# Antibody changes at the surface of thiamine-phosphate synthase

The target was thiamine-phosphate synthase from Deferribacterales, an enzyme of vitamin B1 synthesis, and the sequence used may represent just one domain.

Target sequence: MCSKYRQKISHYLKLYLILETDMLKIPLEEFIPQVVSGGVTAIQLRDKKLTAKQRYENGLKIKEFIKDKDIMITVNDRLDLALALEIDAIHVGVKDIPPYVIKELYPDILVGYSCNNFEDLEVAEKSKVSYIGVGPAFLTSTKDDLRPLIGPDGIKEIISKTDIPSVAIGGINLQNCHQLVDTGVKGVAVSSEICRSPNPYETAKKFREFFP

The binder was an antibody Fv, with heavy chain (HC) and light chain (LC) each numbered sequentially. Residues without a chain label belong to the target.

Starting Fv: VH: EVQLQESGPSLVKPSQTLSLTCSVTGDSVTSEAWSWIRKFPGNKLEYMGYISSSGRSLYHPSLKSRISITRDTSKNQYYLQLNSVTTEDTATYYCASLLGEVWGAGTTVTVSS VL: DIVLTQSPATLSVTPGDSVSLSCRASQSIGTNLHWYQQKSHESPRLLIKYASTLESGIPSRFSGSGSGTDFTLSINSVETEDFGMYFCQQIYTEYPTFGGGTKLEIK

The site comprised a long loop, Phe138 to Leu149, and a partly helical stretch, Asn173 to Gln179, with Lys49, Asp153 and Arg196 nearby. Every structure and every verdict on binding came from prediction, not measurement. Each candidate was compared with the parent, the best design up to that point.

## 1. HC 31 and LC 94

Changing HC serine 31 to threonine and LC glutamate 94 to alanine lowered predicted affinity. In CDR-L3, LC Glu94 had formed a salt bridge with Lys143, lain against Pro148 and Leu149, and hydrogen-bonded to the Leu149 backbone. Alanine, short and nonpolar, kept none of these firmly. HC 31 only grazed the target either way, so the shortened LC side chain was the likelier cause.

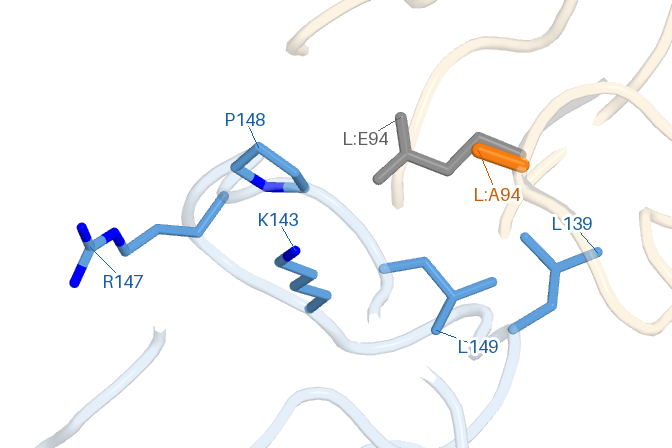
LC glutamate 94 to alanine near Lys143, Pro148 and Leu149, with the old side chain gray, the new one orange and the target blue. Throughout, dashed lines are the polar contacts of just the one model drawn; the text counts only contacts that most of the models share.

## 2. LC 32 and 50

With LC asparagine 32 changed to methionine and LC tyrosine 50 to histidine, predicted binding was far weaker. LC Asn32 had touched Phe138 and hydrogen-bonded to Gln179, while LC Tyr50 had hydrogen-bonded to Asn173 and covered Gln175 and Asn176. Methionine lacks the amide, and histidine the tyrosine's reach. No reliable pose emerged to show which loss mattered.

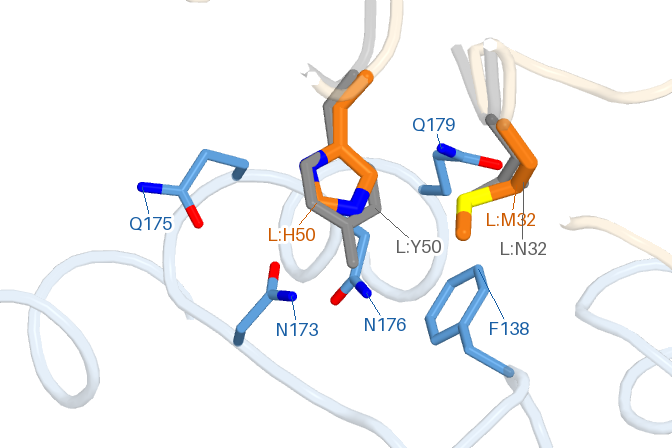
LC asparagine 32 to methionine and tyrosine 50 to histidine, with Phe138, Asn173 and Gln179.

## 3. HC 31 and LC 94

HC serine 31 to aspartate, together with LC glutamate 94 to glutamine, gave an expected stronger binder. LC Gln94 gave up the salt bridge but retained the packing and the Leu149 backbone bond, suggesting that length and hydrogen bonding mattered more here than charge. HC Asp31 bonded through its backbone to Arg196, and HC Ser53 gained bonds to Ser141 as HC Ala33 lost one. This candidate became the parent.

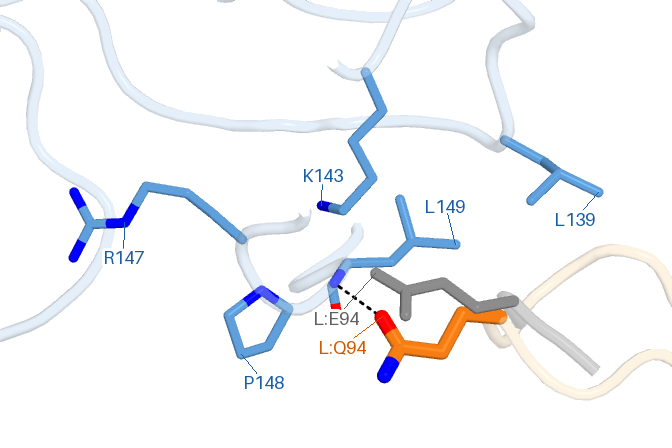
LC glutamate 94 to glutamine beside Lys143, Pro148 and Leu149.

## 4. HC 98, LC 31 and LC 92

This candidate changed HC leucine 98 to phenylalanine, LC threonine 31 to asparagine and LC tyrosine 92 to tryptophan, and predicted affinity fell sharply. In the parent, HC Leu98 had rested on Leu139 and Thr140, LC Thr31 had hydrogen-bonded to His178 and Gln179, and LC Tyr92 to Asp153. Larger replacements may have crowded these contacts, but the pose was too uncertain to tell.

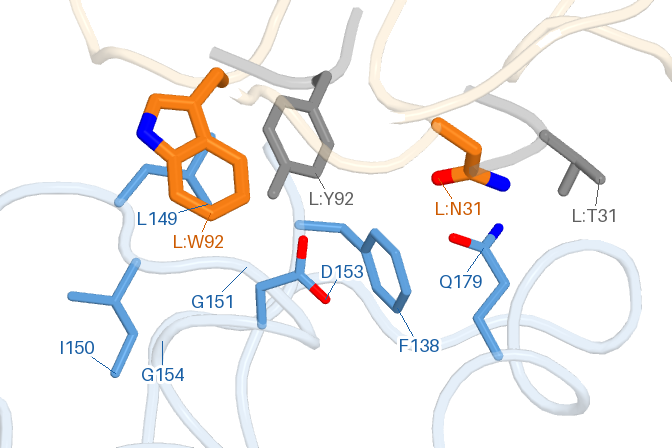
LC threonine 31 to asparagine and tyrosine 92 to tryptophan, with Phe138, Asp153 and Gln179.

## 5. HC 33, 52 and 56

Predicted binding was stronger after changing HC alanine 33 to valine, serine 52 to valine and arginine 56 to aspartate. In CDR-H2, HC Ser52 had hardly reached the loop, whereas valine's branched side chain lay along Lys143 through Leu146. HC Val33 added contact with Lys143 and a backbone bond to Ser141. HC 56 touched Leu146 before and after.

HC Ser53 shifted its backbone pairing from Ser141 to Lys143, HC Leu58 met Leu146, and HC Asp31 traded Arg196 for a salt bridge with Lys49. A closer fit along the loop plausibly explained the gain, and all three changes were carried forward.

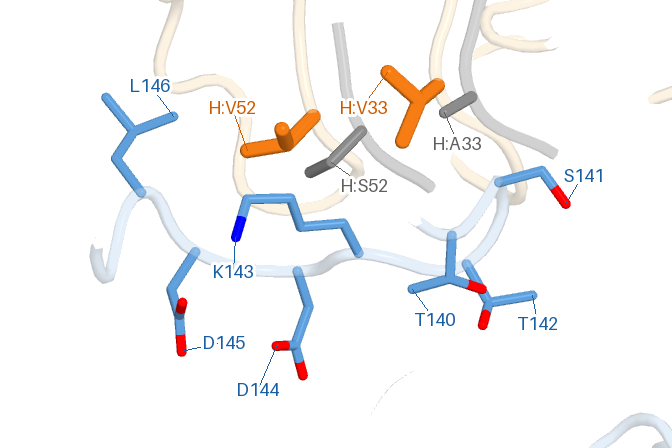
HC alanine 33 to valine and serine 52 to valine along Ser141 to Leu146.

## 6. HC 31, 33 and 98

HC aspartate 31 to arginine, valine 33 to leucine and leucine 98 to valine made an expected much weaker binder. Arginine replaced the Lys49 salt bridge with a like charge and only glancing contacts. HC Leu33 added Thr142 and HC Val98 still touched Leu139, but neighbors suffered: HC Glu32 lost its hydrogen bond to Ser141, and HC Val52 left Lys143. Both charge and altered shape may have contributed.

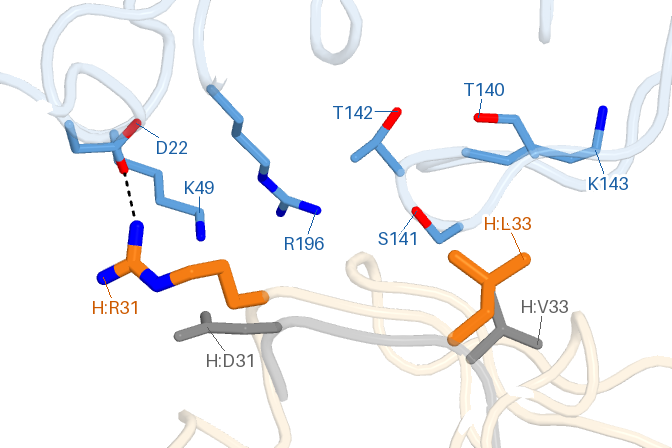
HC aspartate 31 to arginine and valine 33 to leucine near Lys49, Ser141 and Lys143.

## 7. HC 31, 33 and 53

Changing HC aspartate 31 to serine, valine 33 to alanine and serine 53 to aspartate weakened predicted binding. The Lys49 salt bridge disappeared, as did HC 33's backbone bond. HC Asp53 paired with Ser141 instead of Lys143, and HC Val52 lost Asp144 through Leu146. The new carboxylate may have been unwelcome near the acidic Asp144 and Asp145.

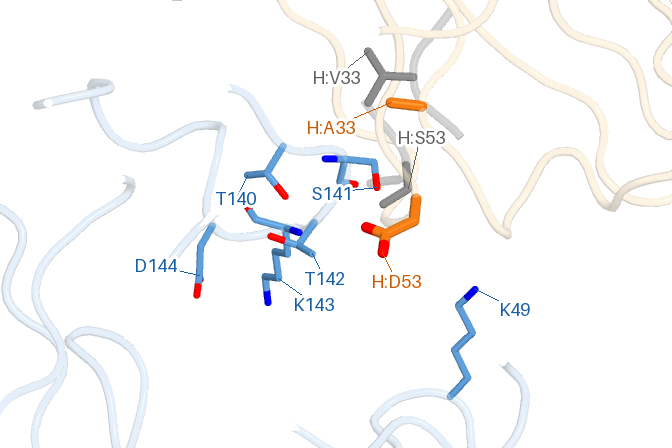
HC valine 33 to alanine and serine 53 to aspartate beside Ser141 to Asp144.

## 8. HC 99 and LC 31

Predicted affinity was far lower with HC leucine 99 changed to phenylalanine and LC threonine 31 to lysine. The CDR-H3 ring extended contact from Leu139 to Thr140 and Ser141. However, the long, charged lysine lost threonine's hydrogen bonds to His178 and Gln179, and LC Asn32 left Phe138. Those LC losses probably outweighed any added packing.

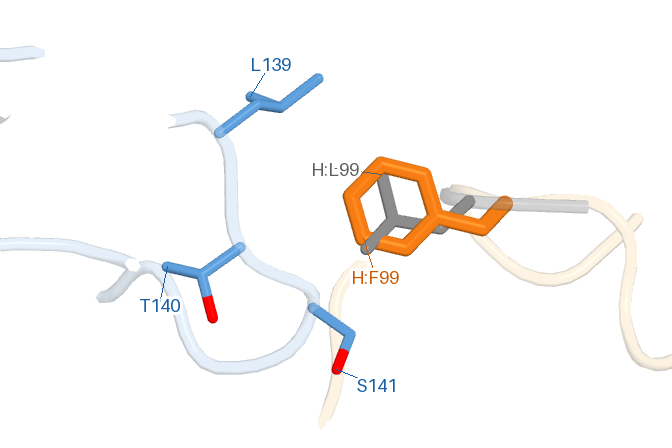
HC leucine 99 to phenylalanine against Leu139, Thr140 and Ser141.

## 9. HC 31 and 33

HC aspartate 31 to tryptophan and valine 33 to glutamine produced an expected weaker binder. Tryptophan spread over Glu20, Asp22, Met23 and Lys49, hydrogen-bonding to Asp22, while glutamine added bonds to the Thr140 and Lys143 backbone. The Lys49 salt bridge and HC Ser53's backbone pairing with Lys143 were lost. The extra bulk may have disturbed the loop's fit despite the new contacts.

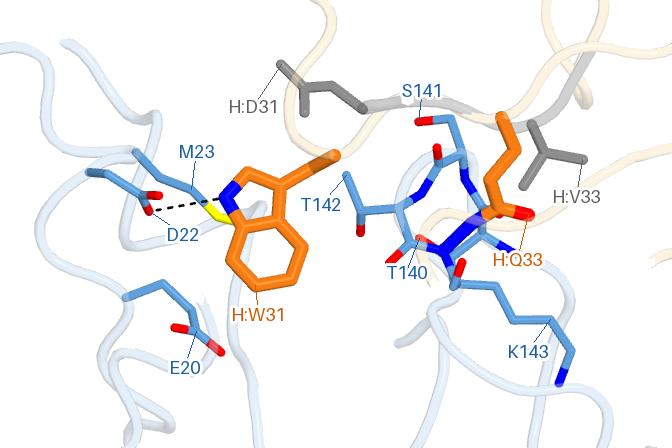
HC aspartate 31 to tryptophan and valine 33 to glutamine, with Asp22, Met23, Thr140 and Lys143.

## 10. HC 53 and 58

When HC serine 53 became glutamate and HC leucine 58 became isoleucine, predicted binding was much weaker. Isoleucine still touched Leu146. Glutamate, however, lost serine's bonds to the Lys143 backbone and brought negative charge close to Asp144, while HC Val52 lost both residues. As in candidate 7, an acid at HC 53 seemed a poor match for this loop.

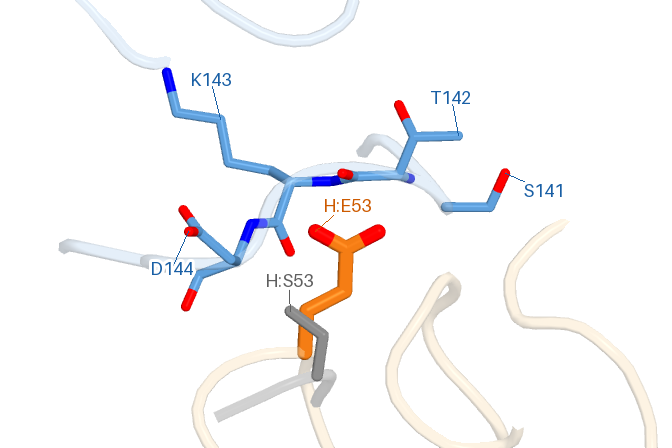
HC serine 53 to glutamate near Lys143 and Asp144.

## 11. LC 30 and 95

LC glycine 30 to serine and tyrosine 95 to isoleucine raised predicted affinity. Glycine in CDR-L1 had only brushed Gln179, but serine packed against it and formed a hydrogen bond, a plausible source of the gain. LC 95 had no lasting target contact in either form, though it could have acted indirectly, since neighboring LC Gln94 gained a bond to the Arg147 backbone. This became the new parent.

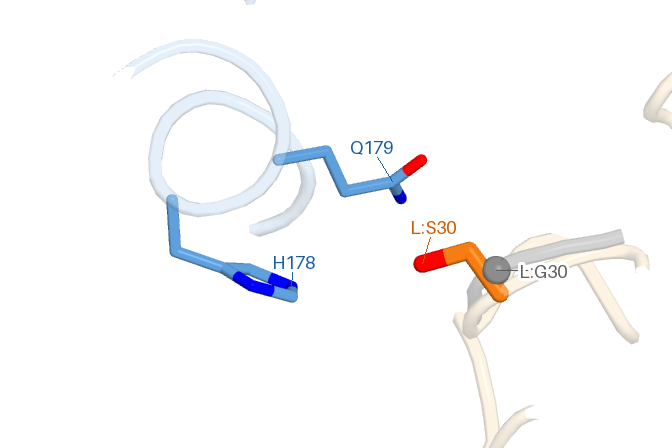
LC glycine 30 to serine beside His178 and Gln179.

## 12. HC 31 and 33

Changing HC aspartate 31 to serine and valine 33 to alanine left predicted binding about the same, and the parent was kept. The Lys49 salt bridge and valine's packing went, but HC Ala33 retained the backbone bond to Ser141, and HC Tyr50 picked up Lys143. The lost contacts therefore looked dispensable. Although the parents differed, this pointed to HC Asp53 as the main liability in candidate 7.

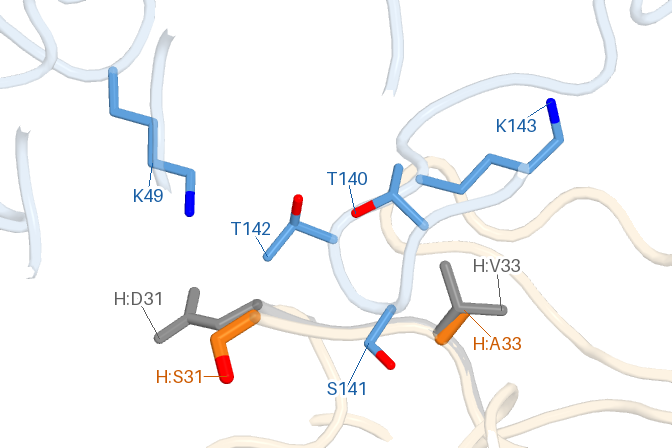
HC aspartate 31 to serine and valine 33 to alanine, with Lys49, Ser141 and Lys143.

## 13. HC 58 and 98

HC leucine 58 to valine and leucine 98 to threonine yielded an expected far weaker binder. The shorter side chains still reached Leu146 and Leu139, respectively, but HC 98 lost Thr140. HC Glu32 also lost its bond to Ser141, and LC Gln94 its bonds to the Leu146 and Arg147 backbone. Trimming both leucines may have loosened the grip on the whole loop.

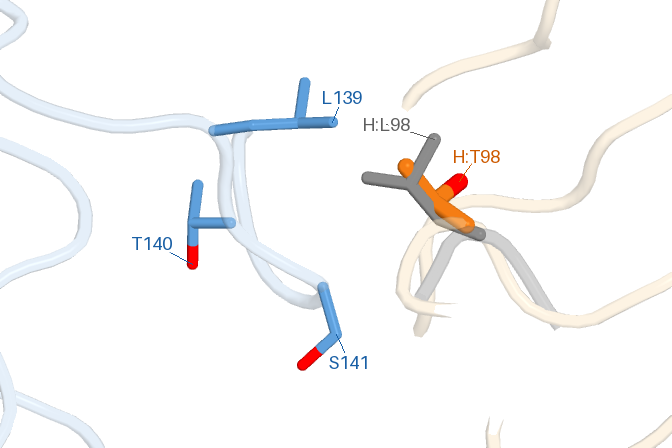
HC leucine 98 to threonine beside Leu139, Thr140 and Ser141.

## 14. LC 50 and 96

With LC tyrosine 50 changed to leucine and proline 96 to valine, predicted affinity dropped steeply. Leucine could supply neither tyrosine's flat ring nor its hydrogen bond to Asn173, and valine replaced a rigid proline that had rested on Leu139. As in candidate 2, which also removed LC Tyr50, no dependable pose was found, so the explanation remained tentative.

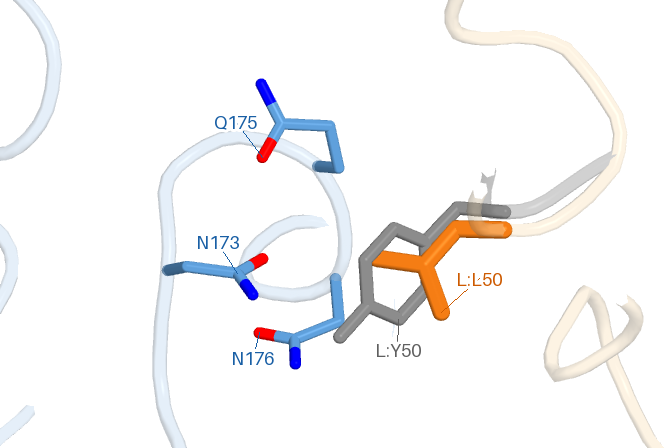
LC tyrosine 50 to leucine, overlaid on the parent's pose, with Asn173, Gln175 and Asn176.

## 15. HC 56 and 98

Predicted binding was weaker after changing HC aspartate 56 to glutamate and leucine 98 to glutamine. HC 56 kept its charge and its contact with Leu146. HC Gln98 only skimmed Leu139 and Thr140, where leucine had packed, and LC Gln94 lost its bond to the Leu146 backbone. A polar amide probably suited the greasy Leu139 less well.

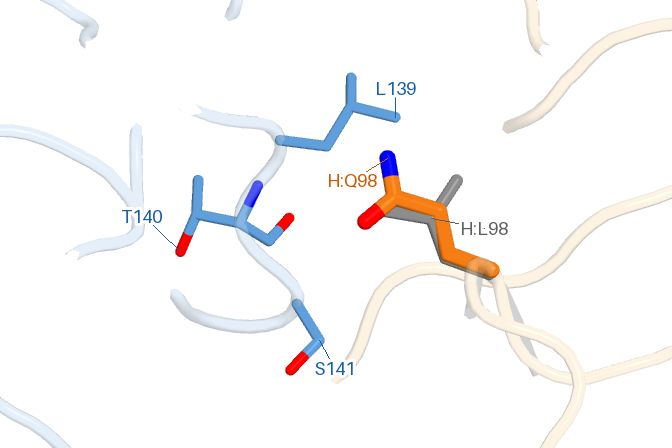
HC leucine 98 to glutamine near Leu139, Thr140 and Ser141.

## The best design

Candidate 11 was the best overall, with a confidently modelled interface and far higher predicted affinity than the start. It carried the new HC Asp31, Val33, Val52 and Asp56, and LC Ser30, Gln94 and Ile95.

Final Fv: VH: EVQLQESGPSLVKPSQTLSLTCSVTGDSVTDEVWSWIRKFPGNKLEYMGYIVSSGDSLYHPSLKSRISITRDTSKNQYYLQLNSVTTEDTATYYCASLLGEVWGAGTTVTVSS VL: DIVLTQSPATLSVTPGDSVSLSCRASQSISTNLHWYQQKSHESPRLLIKYASTLESGIPSRFSGSGSGTDFTLSINSVETEDFGMYFCQQIYTQIPTFGGGTKLEIK

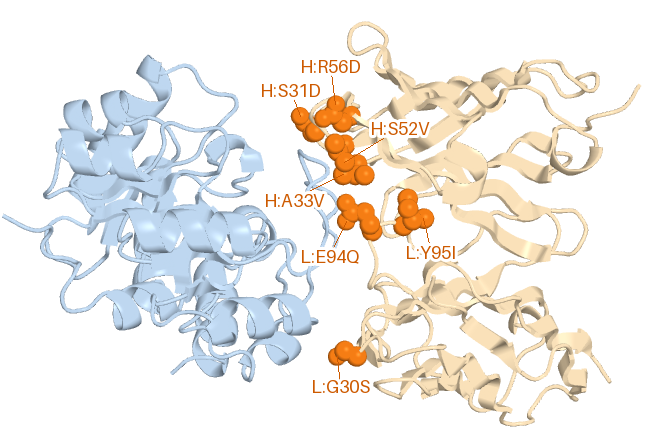
The final complex, with the target pale blue, the binder pale orange and side chains that differ from the start as orange spheres.

## What the target wanted

Because changes came in groups, individual preferences remained inferences. Along the long loop, the predictions favored aliphatic packing: HC Leu98, HC Leu99 and LC Pro96 on Leu139, with HC Val52 and HC Leu58 toward Leu146. They also favored hydrogen bonds to the loop's backbone, from a small HC 33, a neutral HC Ser53 and a long, polar LC Gln94. On the other side of the site, they favored the small polar LC Ser30, Thr31 and Asn32 around Gln179, and LC Tyr50 over Asn173 to Asn176.

HC 31 tolerated aspartate or serine. The predictions disfavored candidates with bulk at HC 31 and 33, an acid at HC 53 or a very short LC 94, and every candidate that replaced HC Leu98, LC Thr31 or LC Tyr50.